# Designing a minibinder against a Clostridium botulinum phage protein

Our target is a phage protein from Clostridium botulinum.

Target sequence: MNMKKCTYVAILTQDLECGGYCITFPDFKGCITEGDDIADAYYMAHDALELHLTGMLEDGDEIPSPTDLKDIKLEKGQYTMIVQVEV

Starting binder: QYRFVIGFSKKTQKKMRENEAYMEKMFQRIRKAAKKQGLSEKEIEEFFSSKEFKSIVKKILKRLQ

Here is the predicted structure of the unmutated complex.
């Protein structure tokens, strides 16, 4: 079995009311998580992405090509993070 | 269809367990994020009515620590 490295952009949206960051992926609708700070956000994003991709592969779904970081339009309070998983 | 993968940190789960209003705000945040991603109201409501979502809530509220 060959593990494949997959790299995608996560978008972190700062939540000033509740604190922390809401984490979404432009390439994966429904893959939504959160983190208390930047370090926590990375681990949460990694785990959510890994689980989402694993489920897609189990279902026989085609894995989308990653959106290029340069094509992402950020709003105020948003940041990007590069997330790599092996699946 | 689409796939929902929803995750909360251990710290966030603790806060949700201790404060129902906070938990409702976290779920509302997920609804808003999903809508912004282009998911329909029907798709979002189907998730929040699903056995999967109910299991997530049960795990958050039923703490074994």
């Amino acid at each position: 079995m060959n593990m494949k490295k997959c790299t995608y952009v996560a978008i972190l949206t700062q939540d000033l009311e509740c604190g922390g960051y809401c984490i979404t992926f432009p390439d994966f609708k429904g893959c939504i998580t959160e983190g208390d700070d930047i370090a926590d956000a990375y681990y949460m994003a990694h785990d959510a992405l890994e689980l989402h991709l694993t489920g897609m592969l189990e279902d026989g779904d085609e894995i989308p090509s990653p959106t290029d970081l340069k094509d992402i339009k950020l709003e105020k309070g948003q940041y990007t993070m590069i997330v790599q998983v092996e699946v | 269809q689409y796939r929902f993968v929803i995750g909360f940190s251990k710290k966030t789960q603790k806060k949700m367990r201790e404060n129902e209003a906070y938990m409702e705000k976290m779920f509302q945040r997920i609804r808003k994020a999903a809508k912004k991603q282009g998911l329909s109201e029907k798709e979002i409501e189907e998730f929040f009515s699903s056995k999967e979502f109910k299991s997530i809530v049960k795990k958050i509220l039923k703490r074994l620590q």

Every structure and binding effect we discuss is a prediction, and nothing has been measured.

## R to I at position 3

We begin with R to I at position 3, and the mutant ranks about level with the starting design, our baseline. In this binder loop, arginine lies against target H52 and G55 and forms a salt bridge with D59. Isoleucine gives up the bridge but adds packing against M56. Perhaps the hydrophobic contact makes up for the lost charge pair. We keep arginine.

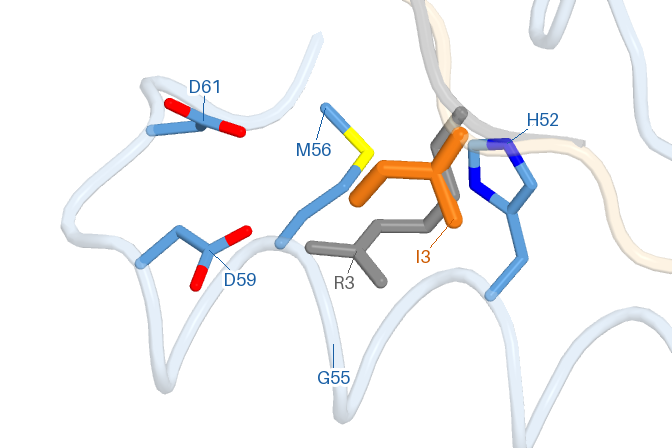
R to I at position 3 beside target H52, G55, M56 and D59, with the old side chain gray, the new one orange and the target's residues blue. In every panel, a dashed line is a polar contact in that particular model; some don't hold up in repeat predictions, and the text doesn't count them.

## V to N at position 5

V to N at position 5 also leaves the ranking essentially unchanged. Here the binder's strand pairs, backbone to backbone, with target G30 and I32, while valine packs against C31, A48, L51 and H52. Asparagine keeps the pairing and trades the packing for a hydrogen bond to H52. So this site seems to accept a small polar group, though we stay with valine.

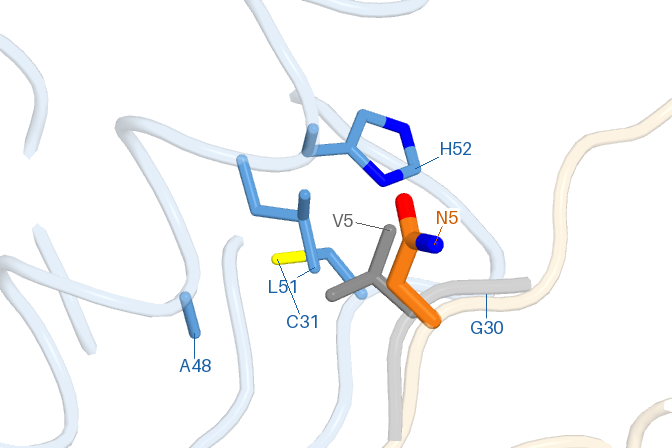
V to N at position 5, with target G30, C31, A48, L51 and H52.

## R to Q at position 3, F to Y at 8, K to P at 25

Next come R to Q at position 3, F to Y at 8 and K to P at 25, which together are strongly disfavored by the calculation. Q3 loses the bridge to target D59, and Y8 only grazes E34, where phenylalanine packed. P25 gives up both a bridge to target E17 and contact with C18. Proline can also distort the helix it sits in, but we cannot single out a cause.

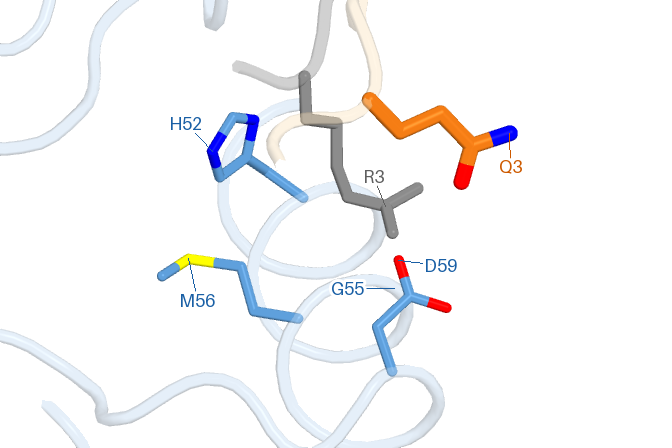
R to Q at position 3, with target H52, G55, M56 and D59.

## T to Y at position 12

With T to Y at position 12, we expect a much weaker binder. Threonine, in the binder's first helix, hydrogen-bonds to target E34 and D36. Tyrosine reaches instead to the backbone of G19 and G35, and the binder's S9 loses its hydrogen bonds to E34. Despite new contacts elsewhere, the large ring seems to upset a polar network suited to small side chains.

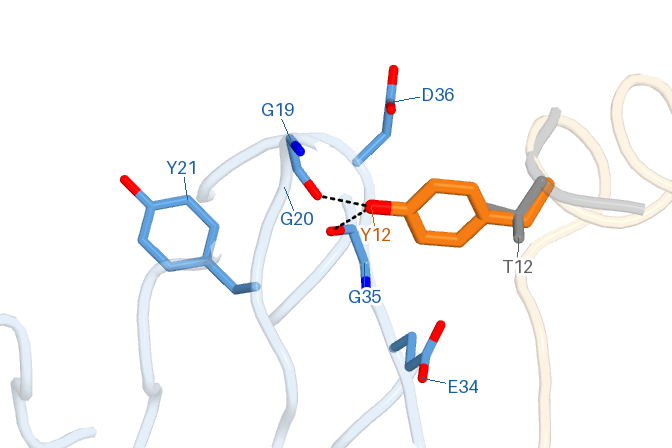
T to Y at position 12, with target G19, E34, G35 and D36.

## I to V at position 6, K to F at 11, K to A at 36

Now take I to V at position 6, K to F at 11 and K to A at 36. The calculation has no real preference between this mutant and the baseline. Valine makes only glancing contact with target I32, where isoleucine packed, and phenylalanine rests on target D36 as lysine did. Alanine drops a salt bridge to target E75, suggesting that this bridge is dispensable. None of these is kept.

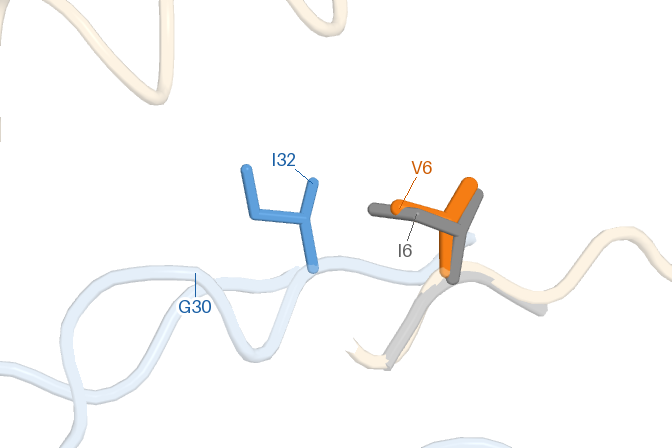
I to V at position 6, with target G30 and I32.

## F to L at position 4

F to L at position 4 ranks worse. Both side chains pack against target G30 from the loop just before the binder's strand. The binder's I6 loses its packing on target I32, but that also happened with N5 at no cost, so the contacts do not explain the drop. Possibly a flat ring covers the exposed backbone of a glycine better.

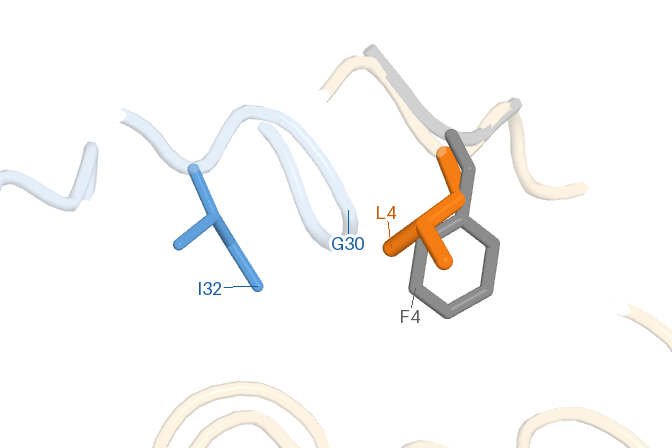
F to L at position 4, with target G30 and I32.

## F to H at position 4, F to K at 8, R to L at 29

This step combines F to H at position 4, F to K at 8 and R to L at 29, and the predicted binder is far weaker. The mutant cannot be placed reliably on the target, so we can say only what the old residues did. The phenylalanines packed on target G30 and E34. The arginine, in the binder's second helix, formed a salt bridge with target D15, which leucine cannot do. Any of these changes may matter.

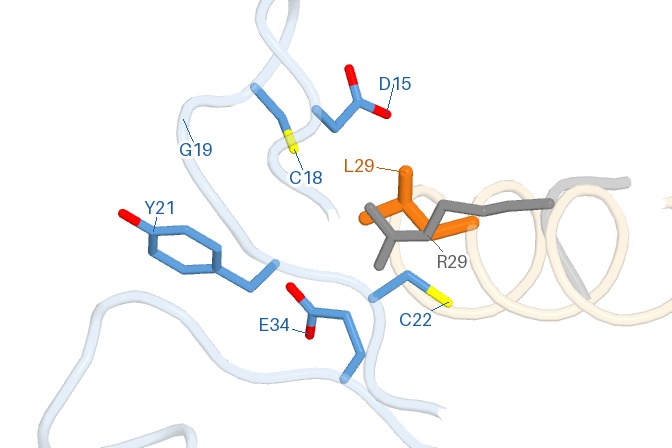
R to L at position 29, with target D15, C18, G19 and C22.

## G to A at position 7

For G to A at position 7, the ranking hardly moves. This strand residue uses its backbone to hydrogen-bond with target I32 and T33, and alanine does the same. There appears to be room for a methyl group but no reward for it, so glycine stays.

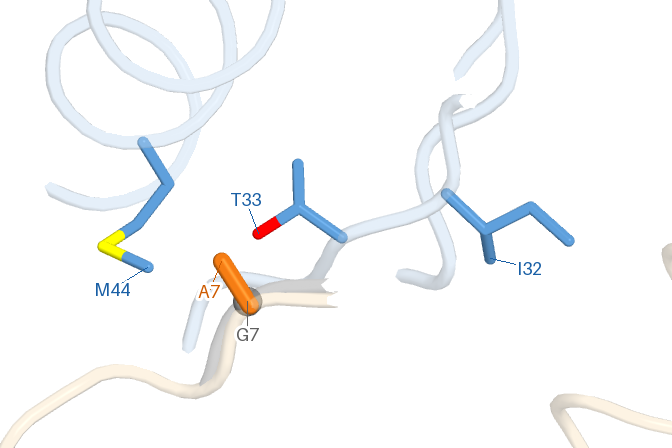
G to A at position 7, with target I32, T33 and M44.

## R to K at position 29

R to K at position 29 is favored by the calculation. Arginine bridged to target D15, packed on C22 and hydrogen-bonded to the backbone of G19. Lysine keeps D15, adds a salt bridge to E17 and packs against C18. Elsewhere, the binder's G7 extends the strand pairing to target E34.

Both residues are positive, so the gain probably comes from fit, with lysine's compact tip better placed between the acidic side chains. This mutant becomes our baseline.

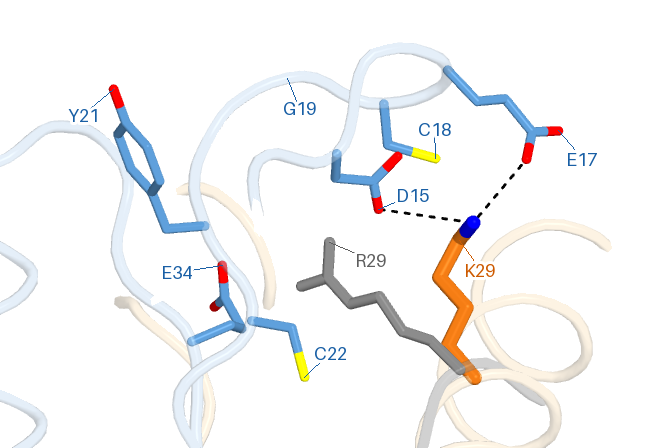
R to K at position 29, with target D15, E17, C18, G19 and C22.

## I to D at position 6, G to Q at 38, L to F at 39

What about I to D at position 6, G to Q at 38 and L to F at 39? They rank far below the new baseline, and no dependable binding arrangement emerges. I6 had packed on target I32, while loop residues G38 and L39 lay by target K29. A charge beside hydrophobic I32 is plausibly costly, and replacing a loop glycine may strain the binder, but this step cannot separate those effects.

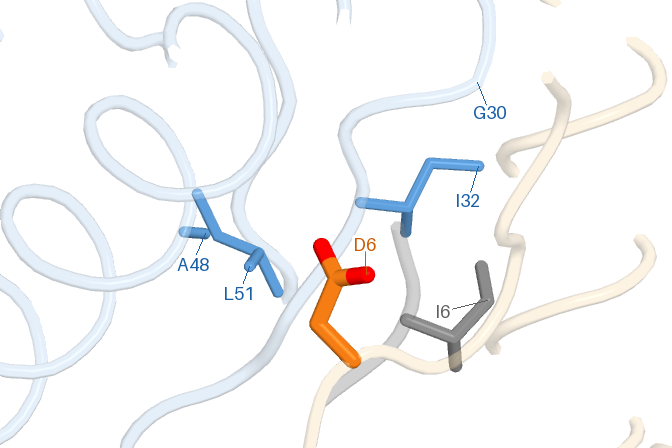
I to D at position 6, with target G30, I32, A48 and L51.

## I to V at position 6

On its own, I to V at position 6 is expected to bind about as well as the baseline. Again the shorter side chain only brushes target G30 and I32. Close packing here seems optional, at least while the residue stays hydrophobic. We retain isoleucine.

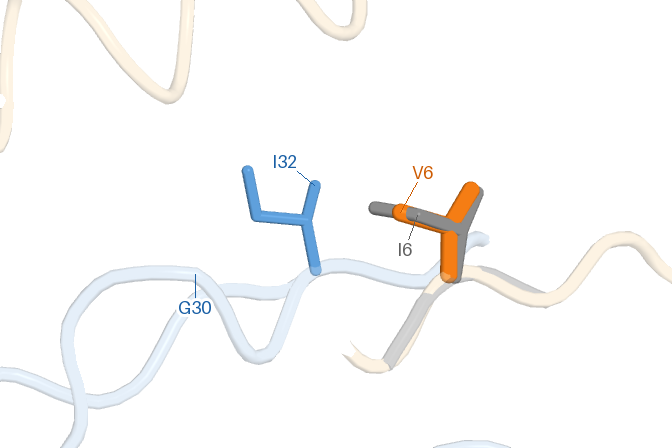
I to V at position 6, with target G30 and I32.

## K to E at position 25, A to G at 33, Q to D at 37

We turn to the second helix with K to E at position 25, A to G at 33 and Q to D at 37. The calculation heavily disfavors this set. E25 cannot bridge to target E17, and the binder's K29 loses its bridge there too. G33 and D37 give up packing on target I32, and D37 also loses a hydrogen bond to the backbone of F28. Charge repulsion, thinner packing and a more flexible helix could all contribute.

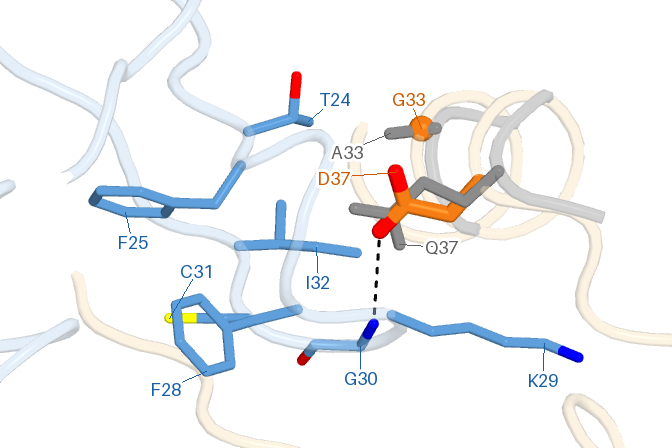
Q to D at position 37 and A to G at position 33, with target F28, K29, G30 and I32.

## E to A at position 20

E to A at position 20 makes no appreciable difference to the ranking. Neither residue has a lasting contact with the target from this spot on the second helix, which probably explains why. The baseline stands.

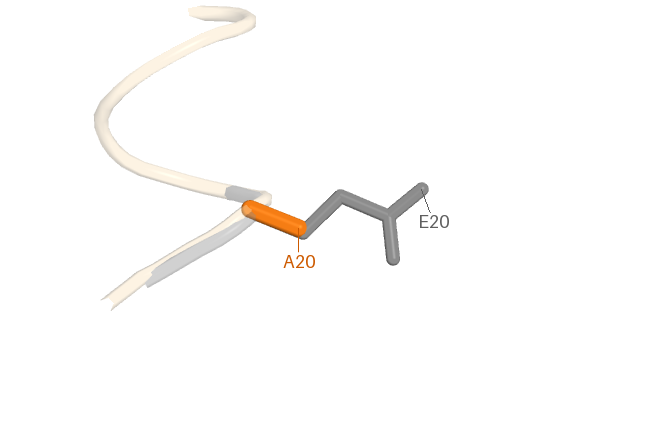
E to A at position 20, with no target residue near enough to be drawn.

## R to T at position 3, F to E at 8, T to S at 12

Making R to T at position 3, F to E at 8 and T to S at 12 gives a design that ranks much worse, with its position on the target uncertain. In the baseline, R3 bridges to target D59 and D61, and F8 and T12 both contact target E34. A glutamate beside E34 might be repelled, but that is only one candidate cause.

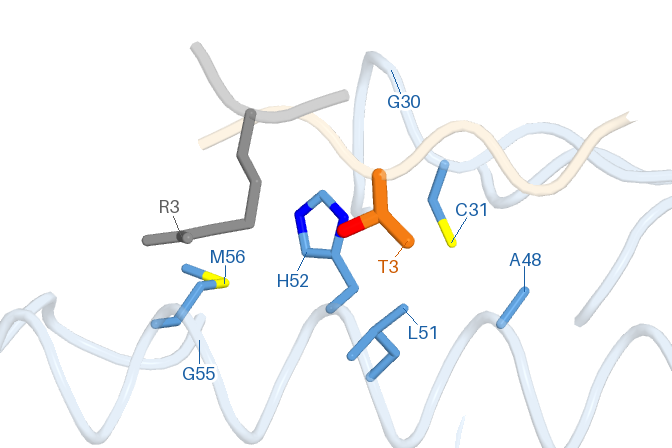
R to T at position 3, with the mutant laid onto the earlier design's pose beside target H52, G55 and M56.

## F to W at position 4, V to T at 5, I to L at 56

With F to W at position 4, V to T at 5 and I to L at 56, the design is expected to be a stronger binder. Tryptophan packs on target G30, as phenylalanine did, with a broader ring. Threonine, shaped much like valine, keeps the strand pairing and the packing on target A48, L51 and H52. It also touches C31 and hydrogen-bonds to H52, combining what valine and asparagine offered separately.

Position 56, in the binder's fourth helix, has no steady hold on the target before or after. We cannot credit any one mutation, and all three enter the baseline.

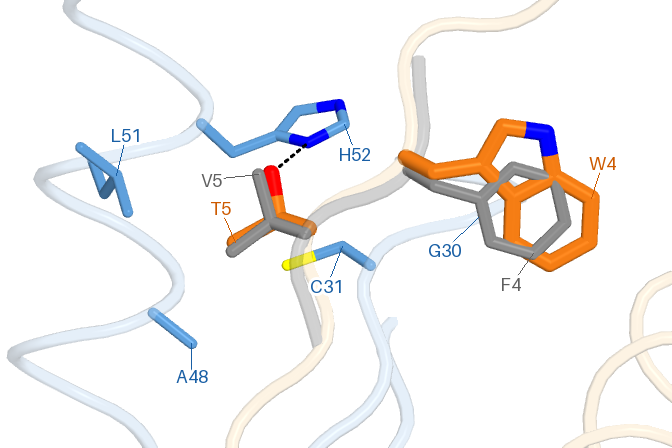
V to T at position 5 and F to W at position 4, with target G30, C31, A48, L51 and H52.

## L to R at position 39

L to R at position 39 is neither favored nor disfavored. Arginine packs against target K29, as leucine did, and adds a hydrogen bond to its backbone. Meanwhile, the binder's Y2 loses contact with that lysine, and G7 no longer pairs with target E34. Gains and losses may cancel, and leucine stays.

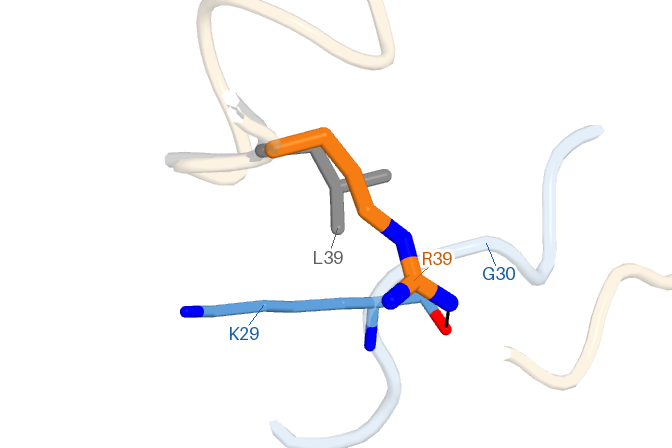
L to R at position 39, with target K29 and G30.

## R to T at position 3, S to E at 9, K to R at 29

Here we have R to T at position 3, S to E at 9 and K to R at 29, and we expect a far weaker binder. The binder shifts on the target. T3 loses the contacts around target H52, and E9 loses serine's hydrogen bonds to E34 and D36. R29 bridges to those acids in place of D15 and E17, while W4 and T5 lose their hold on target G30. Repulsion of E9 may drive the shift, though no step isolates it. The baseline is unchanged.

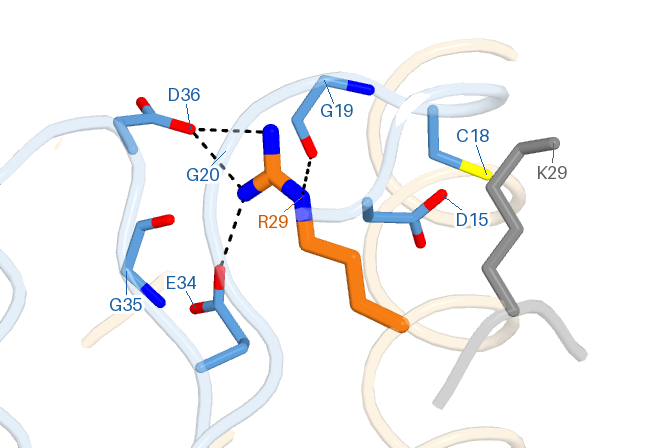
K to R at position 29, with the old binder laid onto the new pose beside target D15, G19, E34, G35 and D36.

## What this target wants from a binder

The best design carries F to W at position 4, V to T at 5, R to K at 29 and I to L at 56. It ranks far better than the start, and its interface is predicted with confidence.

Final binder: QYRWTIGFSKKTQKKMRENEAYMEKMFQKIRKAAKKQGLSEKEIEEFFSSKEFKSLVKKILKRLQ

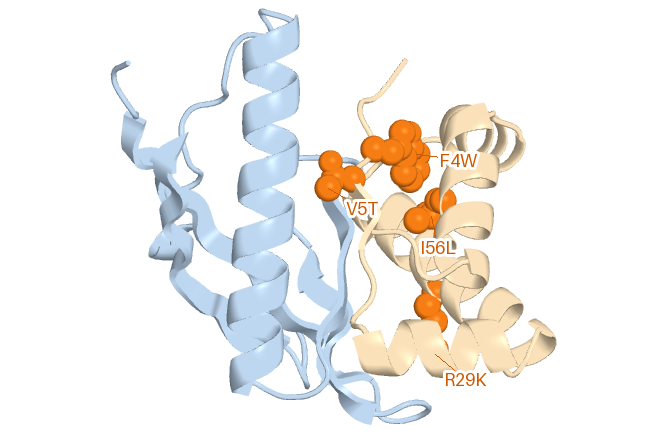
The final complex, with the target pale blue, the binder pale orange and the side chains that differ from the start as orange spheres.

The predictions favor a binder strand, positions 5 to 7, paired with the target's backbone from G30 to E34. They prefer an aromatic ring at position 4, over target G30. Position 5 suits a compact side chain, with threonine offering both packing and a hydrogen bond to target H52. Small hydroxyl residues at 9 and 12 suit target E34 and D36, with F8 packed alongside.

On the second helix, the clearest preference is lysine at 29, which faces target D15 and E17 with K25 beside it. The binder's I6, I30, A33 and Q37 cover target I32. Positions 3, 6, 7, 20 and 39 each tolerate the single substitution tried there.

The calculations argue against tyrosine at 12 and leucine at 4. Less certainly, because these came with other mutations, they warn against proline at 25 and against acidic residues near target I32 or facing its acidic E17, E34 and D36.